# Designing a minibinder for a DUF3024 domain-containing protein

The target is a DUF3024 domain-containing protein from Actinomycetes.

Target sequence: MAAIPELALRQIERWCAQRVPEHLQDRIRVECRPRGRAVTIVELRAPWSPQAGPDWSEQKIAQLRFDEFGIWSVWWADRNGKWLSYPDAPVASTPPALLAEIDRNPGGVFWG

Starting binder sequence: QVRITRDNVREVRIIDRAGDKAFVEVTLDSGSEWVFILYYENAAELDDRDARRRFDAYLDRHYQ

Modelled complex:
């Protein structure tokens, strides 16, 4: 029942911070949400007007999961928010290979 | 709650590019403006019409 390594979490956090140029960060952001042995990556969009309320909309992009053997896997969210794998999804002992896979965006499952 | 559909999207315009990503501003008929991240293998060569086609495909995967 190993917790996720602090270095791995820092790698994911840094990757998320680098997704959006600084001048767009008041309109769109990418953040990570660690919980237990999973880290969920989300895209946040600023409300379309002040009258729509202060809450940013949230879209699930990917989930990185760390298993009891120290192996990371990557999952995408269907339109109903269910986490799914896909054929040939990589596994790795550290996050960078999976973060690169999210950037590769196979079949458009992660990003647009 | 605003729903984004093919029918209420007035315009998709690329407002920035970073590597293989395009950041697009989506303007609805209501005037609302949203920013989305789209991926392109050749993002430097794509234009707003290509971005609109990609955004429409994105709606099919992630919205209704």
């Amino acid at each position: 029942m190993a917790a996720i390594p602090e270095l791995a979490l820092r790698q994911i956090e840094r990757w998320c911070a680098q997704r959006v140029p600084e001048h767009l960060q008041d309109r769109i952001r990418v953040e990570c949400r660690p919980r237990g042995r999973a880290v969920t990556i989300v895209e946040l969009r600023a409300p379309w007007s002040p009258q729509a309320g202060p809450d940013w909309s949230e879209q699930k992009i990917a989930q990185l999961r760390f298993d009891e053997f120290g192996i990371w896997s990557v999952w995408w969210a269907d339109r109903n928010g269910k986490w799914l794998s896909y054929p040939d999804a990589p596994v790795a002992s550290t996050p960078p290979a999976l973060l690169a896979e999210i950037d590769r965006n196979p079949g458009g499952v992660f990003w647009g | 709650q605003v729903r984004i559909t093919r029918d209420n999207v007035r315009e998709v315009r690329i407002i920035d590019r970073a590597g293989d990503k395009a950041f697009v501003e989506v303007t609805l008929d209501s005037g609302s403006e949203w920013v989305f991240i789209l991926y392109y293998e050749n993002a430097a060569e794509l234009d707003d019409r290509d971005a609109r086609r990609r955004f429409d495909a994105y709606l099919d995967r992630h919205y209704q």

All structures and binding effects described here are computed, and only experiments could confirm them.

## Strands 2 and 3 and the binder helix

Against the target, the D20N/Y39V form is predicted to perform better than the starting design. Binder loop residue D20 only grazes target D103, whereas N20 hydrogen-bonds to its backbone, and removing a charge beside an aspartate may also ease repulsion. On strand 3, V39 gives up the tyrosine's hydrogen bonds to target D103 and W111 but still rests against N105 and W111 and pairs with the G112 backbone. The two mutations, whose effects cannot be separated, carry forward as the incumbent, the best design so far.

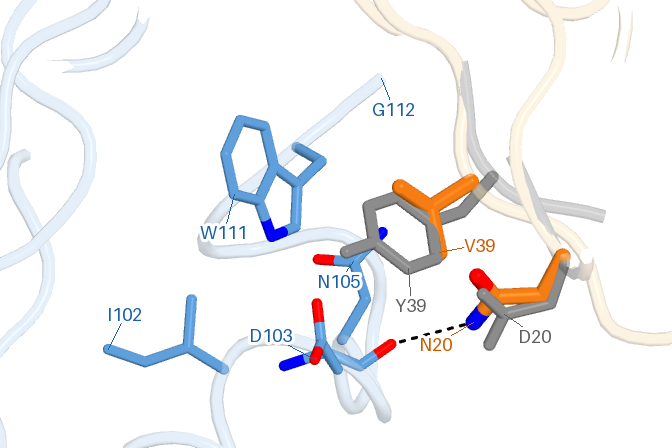
Y39V and D20N near target D103, N105, W111 and G112, with old side chains gray, new ones orange and target residues blue. The close-ups each come from a single predicted structure, whose polar contacts are dashed; a bond that most other predictions lack is treated as absent in the text.

As a variant of the incumbent, G31E/I37W/R61I is a far weaker predicted binder. No reliable complex emerges. Binder G31 has no steady partner, but I37 on strand 3 sits among target I28, E43 and W111, where tryptophan may be too bulky. On the binder helix, isoleucine cannot reproduce R61's hydrogen bonds to the target backbone at G108 and W111.

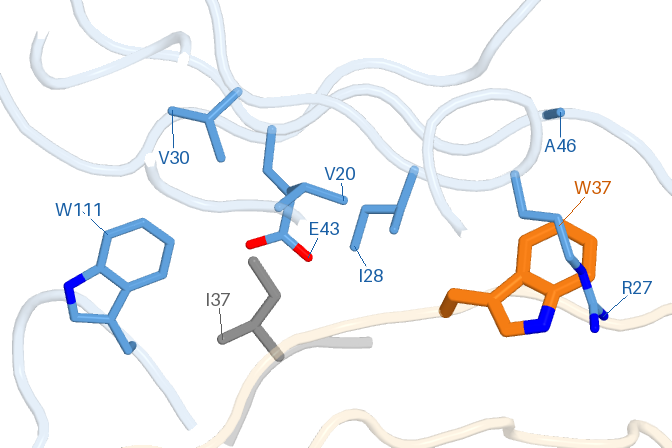
I37W laid onto the incumbent's pose, near target I28, E43 and W111.

Variant F23Y/F36E/R61M shows a large loss in computed affinity, and its placement is uncertain. Binder F23, on strand 2, covers the nonpolar target residues V20, P21 and L24, while F36, on strand 3, lies against target R45. Added polarity could disturb either contact, and methionine lacks the hydrogen-bond donors of binder R61.

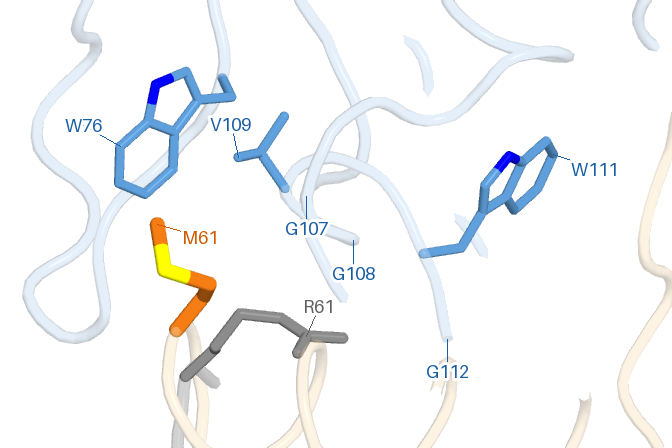
R61M near target G108, V109 and W111.

The K21R/F23L/F36E form is predicted to perform far worse than the incumbent, again without a dependable binding mode. K21R preserves the positive charge near target R19, while the other mutations remove both aromatic rings. F36E is common to this variant and the previous one, which casts suspicion on it without isolating it.

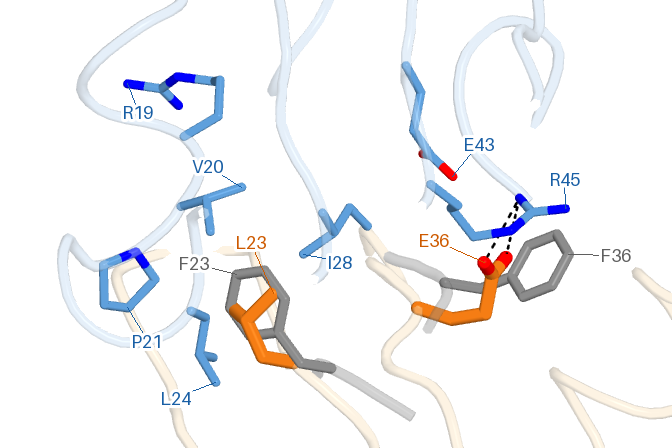
F23L and F36E near target V20, P21, L24 and R45.

F23S/V35W/L38H is modelled as a much weaker binder than the incumbent, with no trustworthy position on the target. Serine probably leaves the target's V20 patch uncovered. On strand 3, tryptophan may crowd target R27 and I28, and histidine replaces a nonpolar contact with target G112.

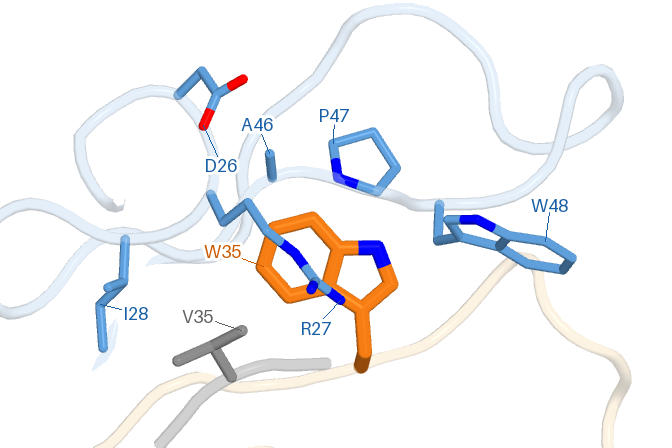
V35W laid onto the incumbent's pose, near target R27, I28 and W48.

## The surface around target I28 and R19

Variant I37A shows essentially no change in predicted affinity, so the incumbent stays. Alanine still touches target W111 but no longer reaches I28 or E43. Binder F23 now meets target I28, and binder K21 forms a salt bridge with target D103, which may compensate.

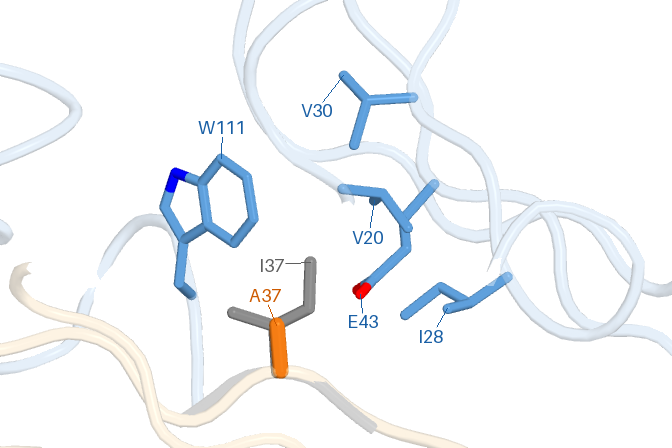
I37A near target I28, E43 and W111.

The K21S/E25R form is expected to perform on a par with the incumbent and is not retained. On strand 2, S21 hydrogen-bonds to target R19, replacing a close approach of like charges, while E25R forfeits a salt bridge to target R27. Binder Y63 also loses hold of target Q59. These effects may cancel, or each may be small.

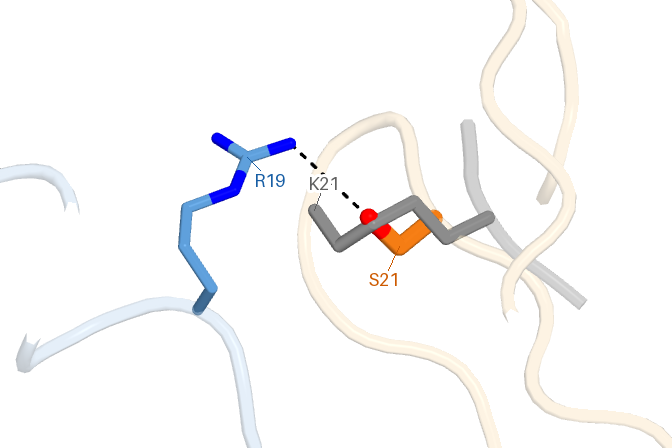
K21S beside target R19.

As a variant of the incumbent, K21R alone is a stronger predicted binder and is carried forward. Arginine remains near the positive charge of target R19, but it also lies along that residue and hydrogen-bonds to the backbone of target Q18 and R19. Its broad guanidinium group, rich in donors, plausibly gains more than repulsion costs. The earlier loss with K21R/F23L/F36E therefore points to the phenylalanine replacements.

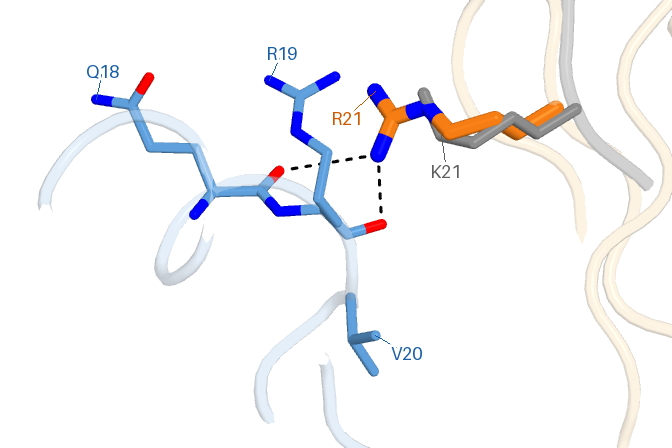
K21R beside target Q18, R19 and V20.

Variant R21L/L38Y shows a large loss in computed affinity. L21 still touches target R19 but cannot make arginine's hydrogen bonds. Y38 contacts target G112 as leucine does, yet binder I37 and V39 both lose their backbone pairing with G112, suggesting that the larger ring displaces the strand. Either mutation could contribute.

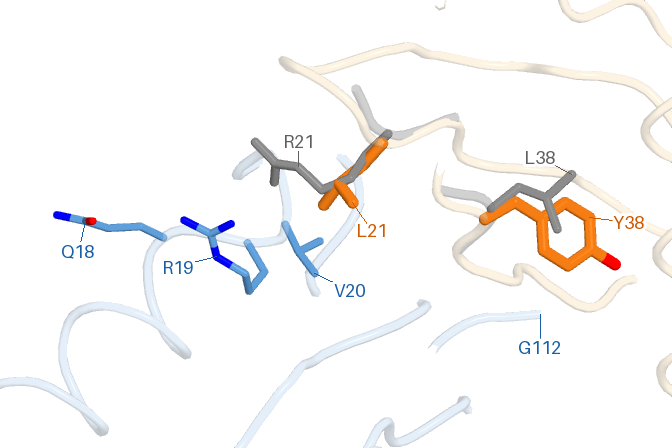
R21L and L38Y near target Q18, R19 and G112.

## The sheet face and the target's C-terminus

Against the target, the F36M/I37K/L38K form is predicted to perform far worse than the incumbent. Its bound structure is unresolved. The three original strand 3 residues meet target R45, I28, E43, W111 and G112, and partly burying two lysines there is probably costly, even with an acid nearby.

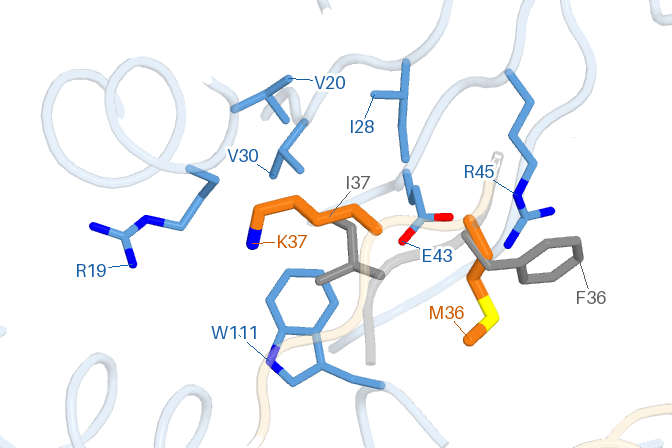
I37K and F36M near target I28, E43, R45 and W111.

F23N/E25K/Q64R is modelled as a far weaker binder and cannot be placed reliably. N23 offers a polar amide to the target's nonpolar V20 patch, and K25 reverses the charge facing target R27. Binder Q64 only brushes target R79. Since an earlier variant tolerates E25R, F23N is the likeliest cause.

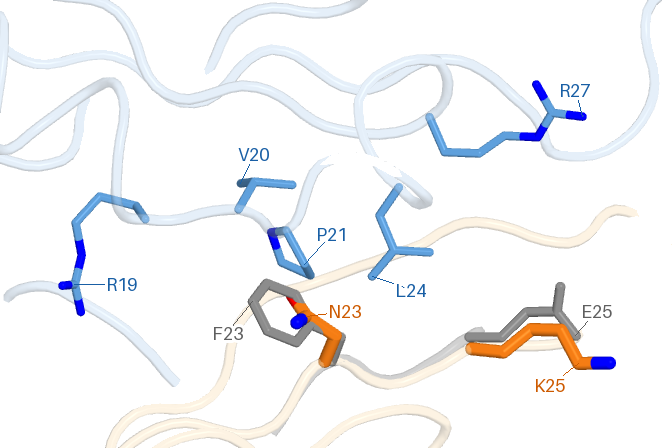
F23N and E25K near target V20, P21, L24 and R27.

Variant R21E/W34Y/R61L shows a loss in predicted affinity. E21 gains a salt bridge with target R19, but gives up the backbone hydrogen bonds and approaches the negative charge of target D103. Binder residue 34, on strand 3, moves from target R45, A46 and P47 to W48. L61 touches target V109 in place of hydrogen-bonding to G108. One complementary charge pair apparently does not offset the other changes.

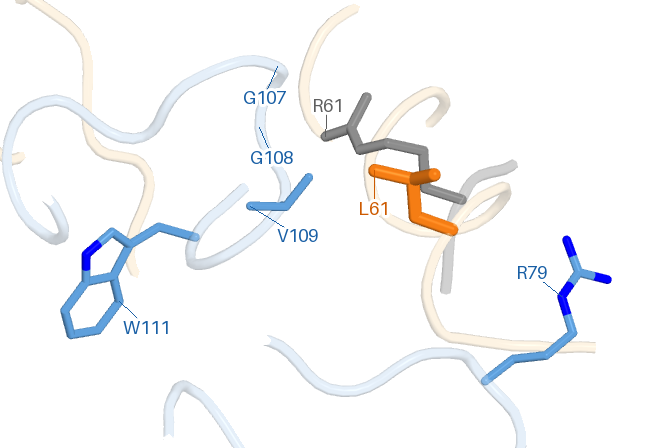
R61L near target G108, V109 and W111.

The E33W/V39T form is expected to perform worse than the incumbent. On strand 3, W33 leans on target R27 but cannot form glutamate's salt bridge. T39 adds side-chain hydrogen bonds to target N105 and G112, while binder I37 loses its backbone pairing with G112. New hydrogen bonds must repay the cost of shedding water, so these may bring little.

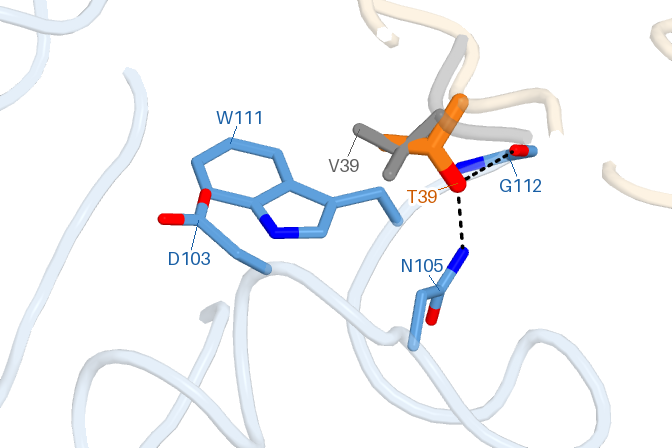
V39T near target N105, W111 and G112.

As a variant of the incumbent, F23E/I37N/Y58L is a far weaker predicted binder, lacking any well-defined complex. Two hydrophobic sheet residues turn polar opposite target V20, L24 and I28, probably a poor match. On the helix, Y58L removes a ring that meets target W111 and G112 and a hydroxyl that bonds to target Q59.

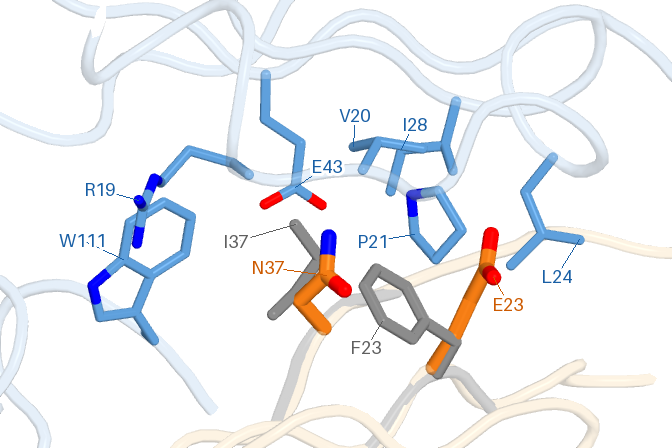
I37N and F23E laid onto the incumbent's pose, near target V20, L24, I28 and W111.

## Around target W48 and W111

Variant S32A/W34S/Y40G shows a gain in computed affinity and becomes the incumbent. On strand 3, A32 and S34 both contact target W48, as do binder V2, I4 and V26. Removing the binder's bulky tryptophan plausibly lets the target's own settle among these nonpolar groups. G40, in a loop, only skims target D103 and R104. The gain belongs to the combination, and comes although binder E33 loses its salt bridge and I37 its backbone pairing.

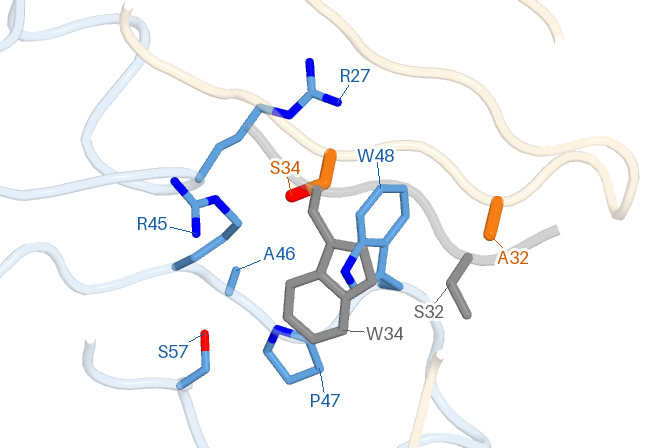
W34S and S32A near target R45, P47 and W48.

The N42L/A44N/H62R form is predicted to perform better than the incumbent and replaces it. On the helix, H62 makes only glancing contacts, whereas R62 hydrogen-bonds to the target backbone at K60 and F110 and lies against W111. Of the binder loop residues, L42 scarcely reaches target G112 and N44 has no steady partner. H62R is thus the likeliest contributor, though it is not tested alone.

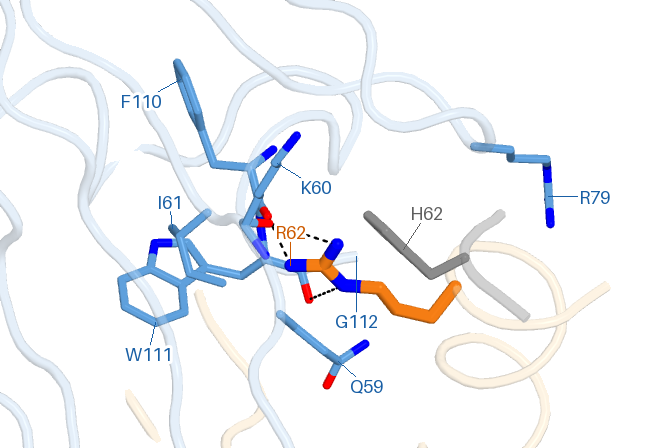
H62R near target K60, F110 and W111.

As a variant of the incumbent, I37L is modelled as an about equally effective binder and is not retained. Leucine touches target W111 instead of I28, and binder F23 picks up the I28 contact, as it does with I37A. This rearrangement may explain why both substitutions are tolerated.

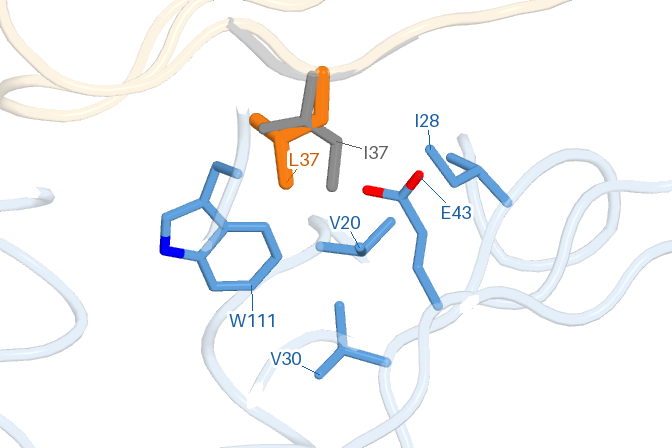
I37L near target I28 and W111.

## The whole interface

The best design carries D20N, K21R, S32A, W34S, Y39V, Y40G, N42L, A44N and H62R. It is predicted to bind far better than the starting design, with a confidently modelled interface.

Final binder sequence: QVRITRDNVREVRIIDRAGNRAFVEVTLDSGAESVFILVGELANELDDRDARRRFDAYLDRRYQ

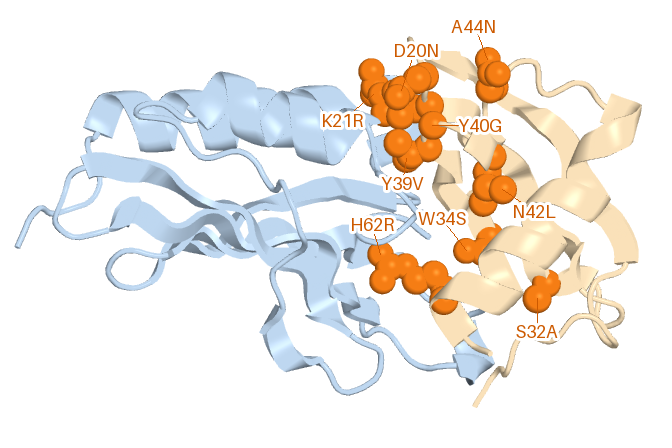
The final complex, with the target pale blue, the binder pale orange and side chains that differ from the start as orange spheres.

The predictions favor a hydrophobic sheet face: binder F23 against target V20, P21 and L24, binder V35 against target R27 and I28, and binder F36 against target R45 and W48. Binder position 37 accepts isoleucine, leucine or alanine, and valine suits 39. Small residues at 32 and 34 appear to make room for target W48.

Around this face, they favor side chains that hydrogen-bond to the target backbone: asparagine at binder position 20 and arginine at 21 and 62, even where a like charge lies nearby.

The changes to avoid are known only from combinations. The predictions disfavor variants that replace binder F23, F36 or R61, put tryptophan or polar residues at 37, or trade R21 for leucine or glutamate.